# Shaping an antibody interface against a TfoX domain protein

The target is a TfoX N-terminal domain-containing protein from Euryarchaeota: MPFYTETESQQVREKFEEIVLPWPEVTKKKMFGSPTYSARGTIFAMLVNGGIILSQLDEAQKAALLSGTDAEYFVAHGRVIKKWVLIRIQDTGEVERFIPFIEASYHRAMK

The starting binder is an antibody Fv: VH: QVKLVQSGAEVKKPGASVKVSCKASGYTFTDYLTAWVRQAPGQGLEWIGEIILVIDYENYAQKFQGRATMTADTSTSTVYMELSSLRSEDTAVYYCARAGEGFFDPLVWGQGTTVTVSS VL: DIQMTQSPSSLSASVGDRVTITCQASQDVSKELNWYQQKPGKAPKLLIYYANKLQSGVPSRFSGSGSGTDYTFTISSLQPEDIATYYCQQIHGQTVTFGGGTKVEIK

The target site combines strand residues Lys29, Met31, Phe32 and Ile43 with loop residues, including the N-terminus, Ala76 to Ile81, Lys83 and Trp84. Binder residues are marked HC (heavy chain) or LC (light chain), and unmarked residues belong to the target. Numbering is sequential along each chain, not by an antibody scheme.

All structures and binding outcomes here are computed, and none has been checked by experiment. Each round mutates the template, the best design so far, and is compared with it.

## Round 1

What does HC I55A, in CDR-H2, do?

Result: Computed binding goes up sharply, and this becomes the template. Alanine keeps isoleucine's contact with target Trp84, while HC Val54 gains a backbone hydrogen bond to Lys83. The smaller side chain may let the loop settle closer.

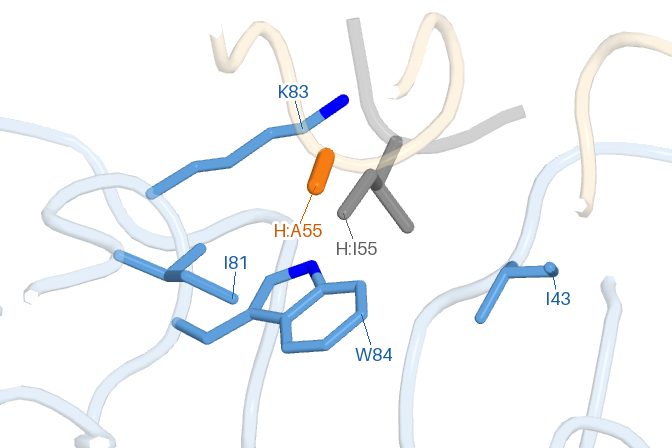
HC I55A near Lys83 and Trp84, with the old side chain gray, the new one orange and target residues blue. Here and below, any dashes link polar atoms that lie close in one sampled model; only those that persist from model to model count as bonds in the text.

## Round 2

How does nearby HC Y57D fare?

Result: Computed binding goes down steeply. Tyrosine lies against target Arg79 and Ile81, whereas aspartate only grazes that loop. The lost aromatic packing probably accounts for the drop.

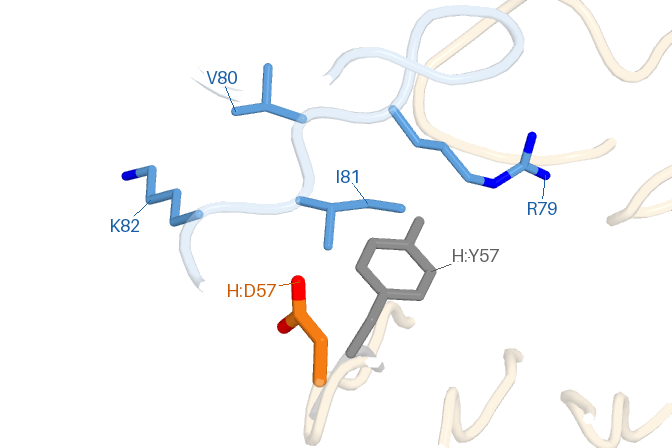
HC Y57D beside target Arg79, Val80, Ile81 and Lys82.

## Round 3

What follows from HC E50W/F103L with LC I91L?

Result: Computed binding falls a long way. HC Trp50 cannot keep glutamate's salt bridge to Arg79. In CDR-H3, HC Leu103 loses phenylalanine's packing against Phe3, Phe32, Ala76, Ile81 and Trp84. LC Leu91 keeps a backbone hydrogen bond to Arg79 and adds contact with His77. No single mutation can be blamed.

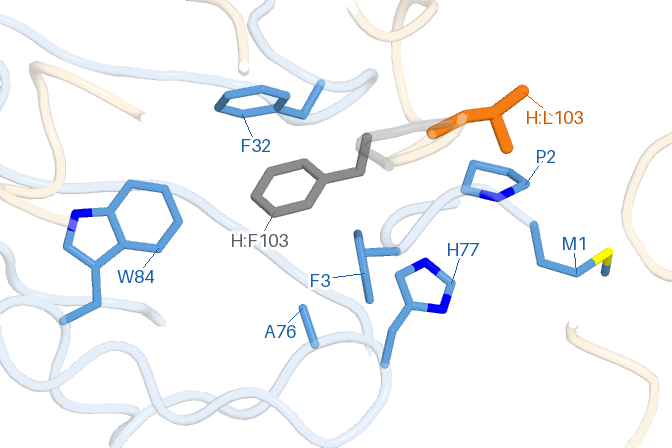
HC F103L among target Phe3, Phe32, Ala76 and Trp84.

## Round 4

Does HC E101D, in CDR-H3, make a difference?

Result: Computed binding holds about level. Glutamate only brushes Phe32 and Gly33, and the shorter aspartate still brushes Phe32, so little changes.

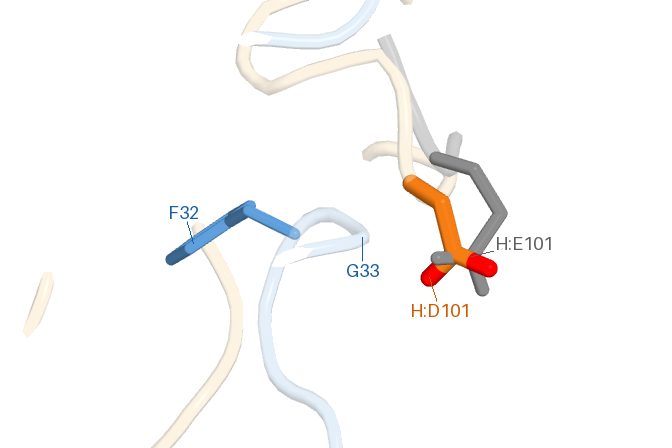
HC E101D near target Phe32 and Gly33.

## Round 5

What happens when HC F104Y adds a hydroxyl?

Result: There is little change in computed binding. Tyrosine retains packing with His77 but not Ala76 or Arg79, and HC Phe103 loses Ile81. The contacts do not explain why these losses are tolerated.

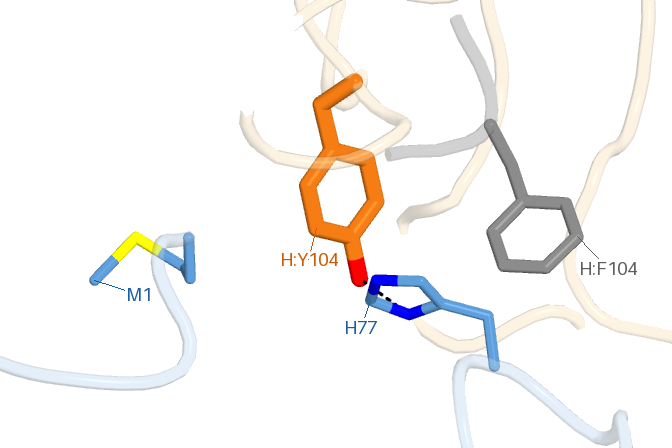
HC F104Y near target Met1 and His77, with the old binder overlaid on the new pose.

## Round 6

How does HC D56S/Y57L with LC I91T compare?

Result: Computed binding goes far down. In the template, HC Asp56 rests against Lys83, HC Tyr57 covers Arg79 and Ile81, and LC Ile91 makes a backbone hydrogen bond to Arg79. The variant cannot be placed reliably, so its contacts are unknown.

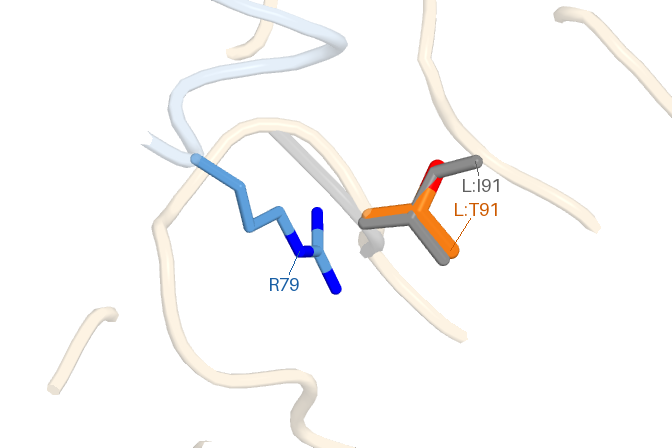
LC I91T near target Arg79, with the variant overlaid on the earlier pose.

## Round 7

What about HC D31W/A55S with LC H92Y?

Result: A large drop in computed binding follows. In CDR-H1, HC Trp31 lies against Lys29, Met31 and Ile43 but gives up aspartate's salt bridge to Lys29. HC Ser55 still meets Trp84, and LC Tyr92 stays peripheral. The lost charge pair or a polar group beside Trp84 could be responsible.

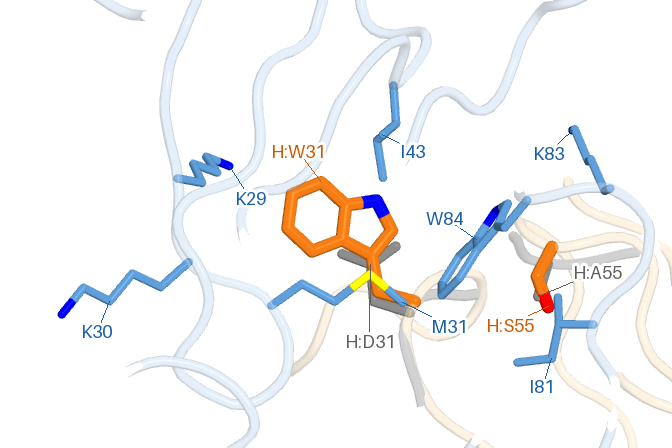
HC D31W/A55S with target Lys29, Met31, Ile43 and Trp84.

## Round 8

What is the effect of HC Y57S?

Result: Computed binding goes down heavily. Serine makes no lasting target contact, and a backbone hydrogen bond to Arg79 shifts from LC Ile91 to LC Gln94. Like aspartate, serine seems too short and polar to replace the ring.

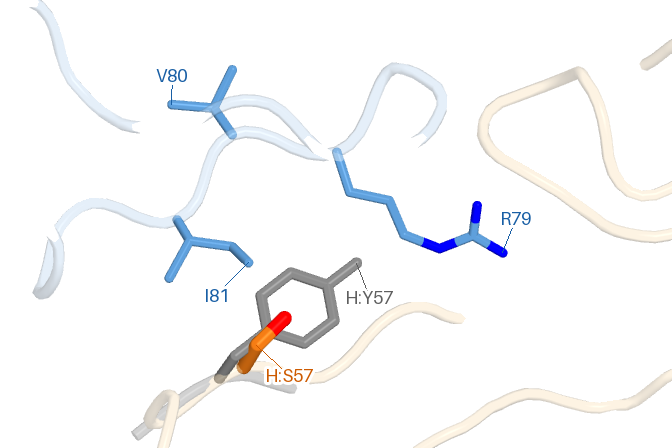
HC Y57S beside target Arg79, Val80 and Ile81.

## Round 9

Where does HC A99S/F103D with LC I91D lead?

Result: Computed binding goes up, and all three mutations enter the template. In CDR-L3, LC Asp91 forms a salt bridge with Arg79 in place of a backbone hydrogen bond. HC Asp103 gives up phenylalanine's broad packing and, like HC Ser99, only skims Phe32. Meanwhile, Phe32 gains packing from HC Ile52 and a backbone hydrogen bond with HC Glu101. The loops may have resettled, but the credit cannot be divided.

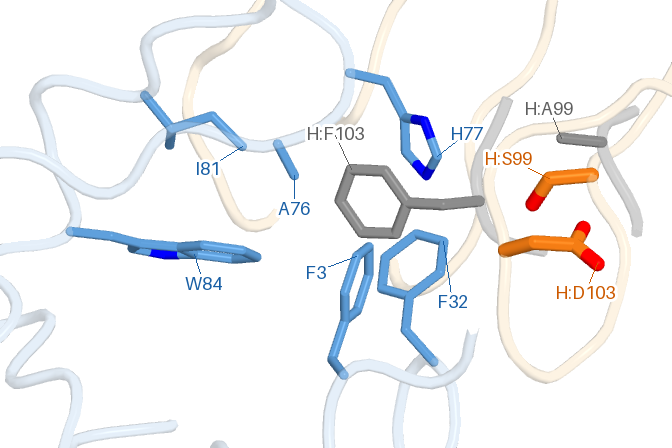
HC A99S/F103D near target Phe3, Phe32, His77 and Trp84.

## Round 10

What does HC A55P do to the interface?

Result: Computed binding drops sharply. Proline reaches Ile81 and Lys83 as well as Trp84, and hydrogen bonds appear elsewhere. However, Lys83 loses its backbone hydrogen bond with HC Val54 and its packing and salt bridge with HC Asp56. The rigid ring probably distorts CDR-H2.

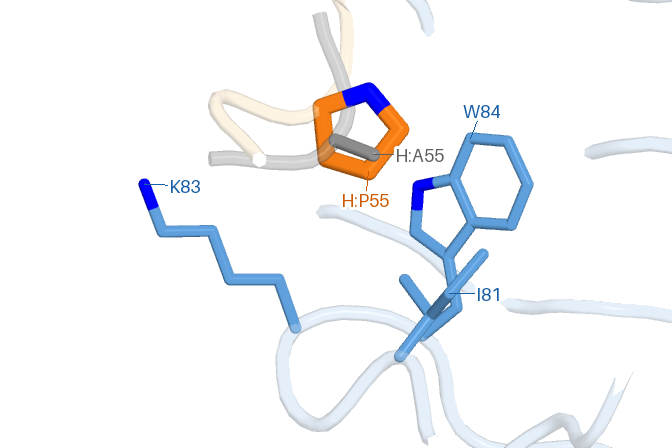
HC A55P beside target Ile81, Lys83 and Trp84.

## Round 11

What happens when LC D91N removes a charge?

Result: Computed binding is essentially unchanged. Asparagine replaces the salt bridge to Arg79 with a hydrogen bond, which appears to serve about as well.

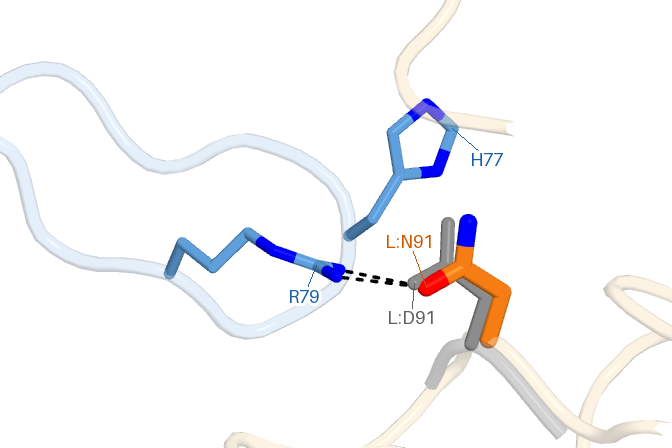
LC D91N near target His77 and Arg79.

## Round 12

And when HC D56G removes a side chain?

Result: Computed binding goes down markedly. Aspartate both packs against Lys83 and pairs with its positive charge, while glycine does neither. Added loop flexibility may compound the loss.

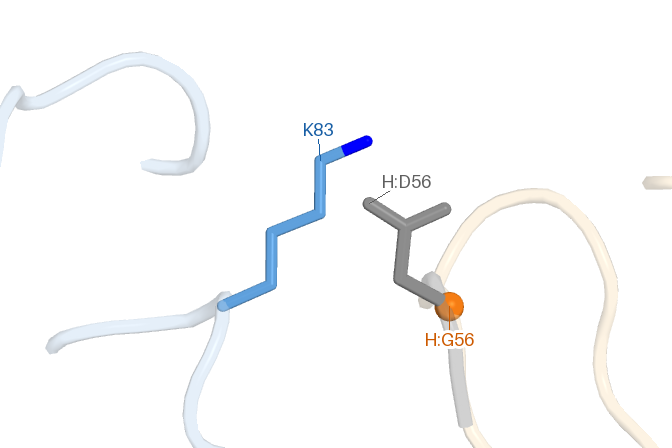
HC D56G beside target Lys83.

## Round 13

How does LC D91S fare?

Result: Computed binding stays about the same, and the template keeps LC Asp91. Serine only grazes His77 and Arg79, suggesting that this salt bridge is dispensable, perhaps because HC Glu50 also pairs with Arg79.

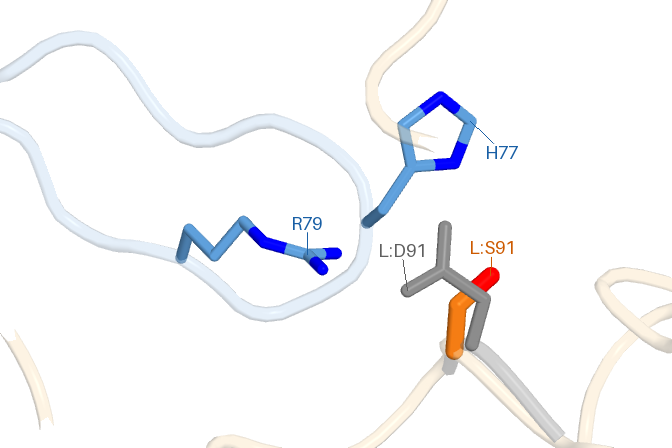
LC D91S near target His77 and Arg79.

## Round 14

What does HC A55I do in the current template?

Result: It sends computed binding far down. Isoleucine still contacts Trp84, but Lys83 loses its backbone hydrogen bond with HC Val54 and its packing with HC Asp56. This mirrors round 1 and suggests that bulk here displaces the neighbours.

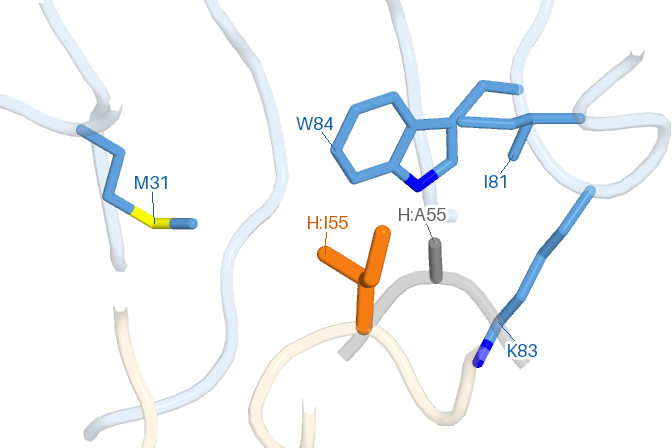
HC A55I among target Met31, Ile81, Lys83 and Trp84.

## Round 15

What comes of HC G100S/E101D/F104Y?

Result: Computed binding goes down. HC Ser100 has no stable target contact, and HC Tyr104 keeps phenylalanine's partners. HC Asp101 lacks glutamate's backbone hydrogen bonds to Phe32 and Gly33, a plausible cause, since the template in round 4 has no such bonds to lose.

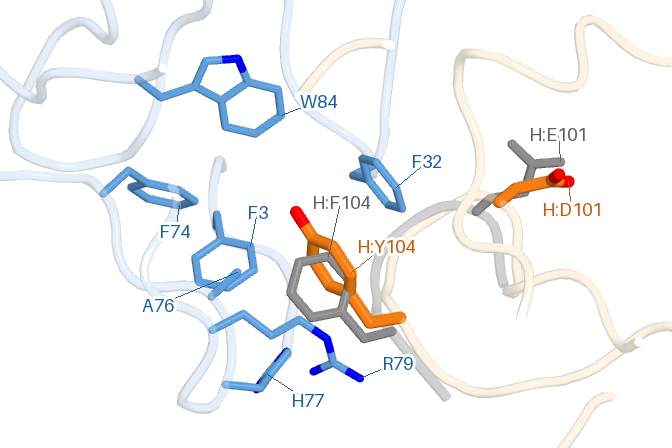
HC E101D/F104Y near target Phe3, Phe32, His77 and Arg79.

## Round 16

What does HC G100S do alone?

Result: Computed binding goes up, giving a new template. The contacts do not explain it: serine, like glycine, only brushes Phe32, while HC Glu50 loses packing with Arg79 and LC His92 loses a backbone hydrogen bond to Gly78. Serine may stiffen the loop. The drop in round 15 therefore seems to depend on one or both accompanying mutations.

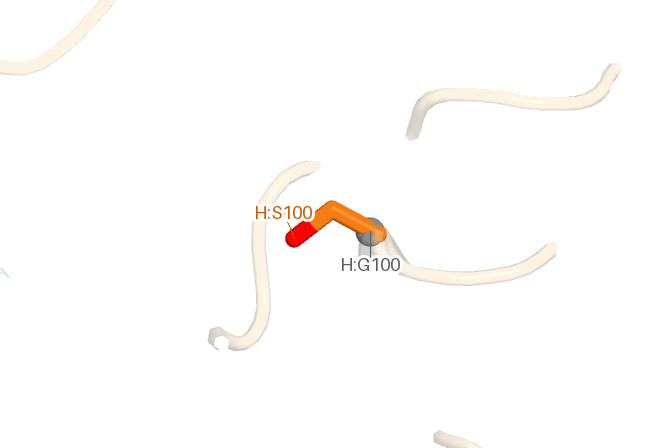
HC G100S, with no target residue close enough to draw.

## Round 17

How does HC D56T/S99H/F104H compare?

Result: Computed binding falls steeply. The mutations replace HC Asp56, the partner of Lys83, the small HC Ser99 near Phe32, and HC Phe104, which nestles among Phe3, Phe32, Ala76, His77 and Arg79. The modelled complex is too uncertain to show what the new residues do.

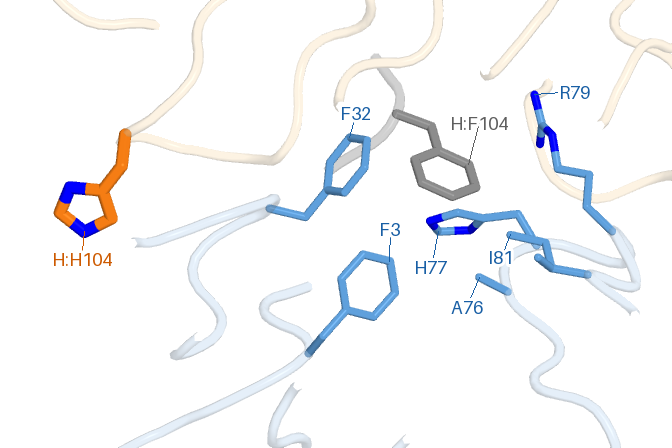
HC F104H near target Phe3, Phe32, His77 and Arg79, with the variant overlaid on the earlier pose.

## Round 18

What is the effect of HC S99F?

Result: Computed binding goes down by a wide margin. Serine skims Phe32, but the ring finds no lasting target partner. Despite new contacts from HC Glu101 and HC Phe104, Phe32 loses its packing with HC Ile52 and its backbone hydrogen bond with HC Glu101. The HC Asp56 salt bridge to Lys83 also breaks. The extra bulk probably shifts the loops.

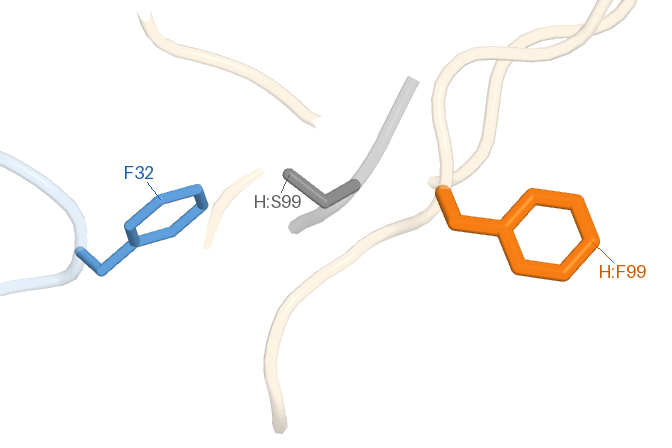
HC S99F near target Phe32.

## What this target wants

The best design comes from round 16 and carries HC I55A/A99S/G100S/F103D with LC I91D. Its computed binding is far above the start, and its interface is confidently predicted.

Its sequence is: VH: QVKLVQSGAEVKKPGASVKVSCKASGYTFTDYLTAWVRQAPGQGLEWIGEIILVADYENYAQKFQGRATMTADTSTSTVYMELSSLRSEDTAVYYCARSSEGDFDPLVWGQGTTVTVSS VL: DIQMTQSPSSLSASVGDRVTITCQASQDVSKELNWYQQKPGKAPKLLIYYANKLQSGVPSRFSGSGSGTDYTFTISSLQPEDIATYYCQQDHGQTVTFGGGTKVEIK

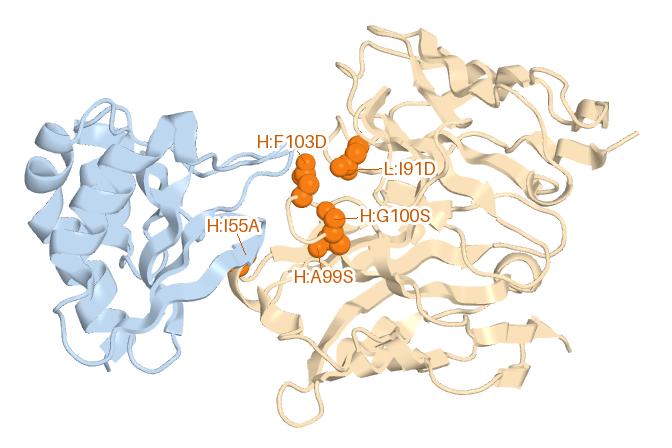
The final complex, with the target pale blue, the binder pale orange and side chains that differ from the start as orange spheres.

The predictions favor a closely fitted CDR-H2: small HC Ala55 against Trp84, acidic HC Asp56 at Lys83, and aromatic HC Tyr57 across Arg79 and Ile81. In CDR-H3, they favor serines at HC 99 and 100, with the HC Glu101 backbone bonded to Phe32 and Gly33 and the HC Phe104 ring among Phe3, Phe32 and His77.

HC Asp31 and HC Glu50 supply negative charges for Lys29 and Arg79, and HC Asp103 hydrogen-bonds to Met1 and His77, though none of these positions is tested alone. LC 91 accepts aspartate, asparagine or serine about equally.

The predictions argue against isoleucine or proline at HC 55, glycine at HC 56, short polar residues at HC 57 and a bulky ring at HC 99. Extra packing appears to be a poor trade when it costs the hydrogen bonds and salt bridge around target Lys83 and Phe32.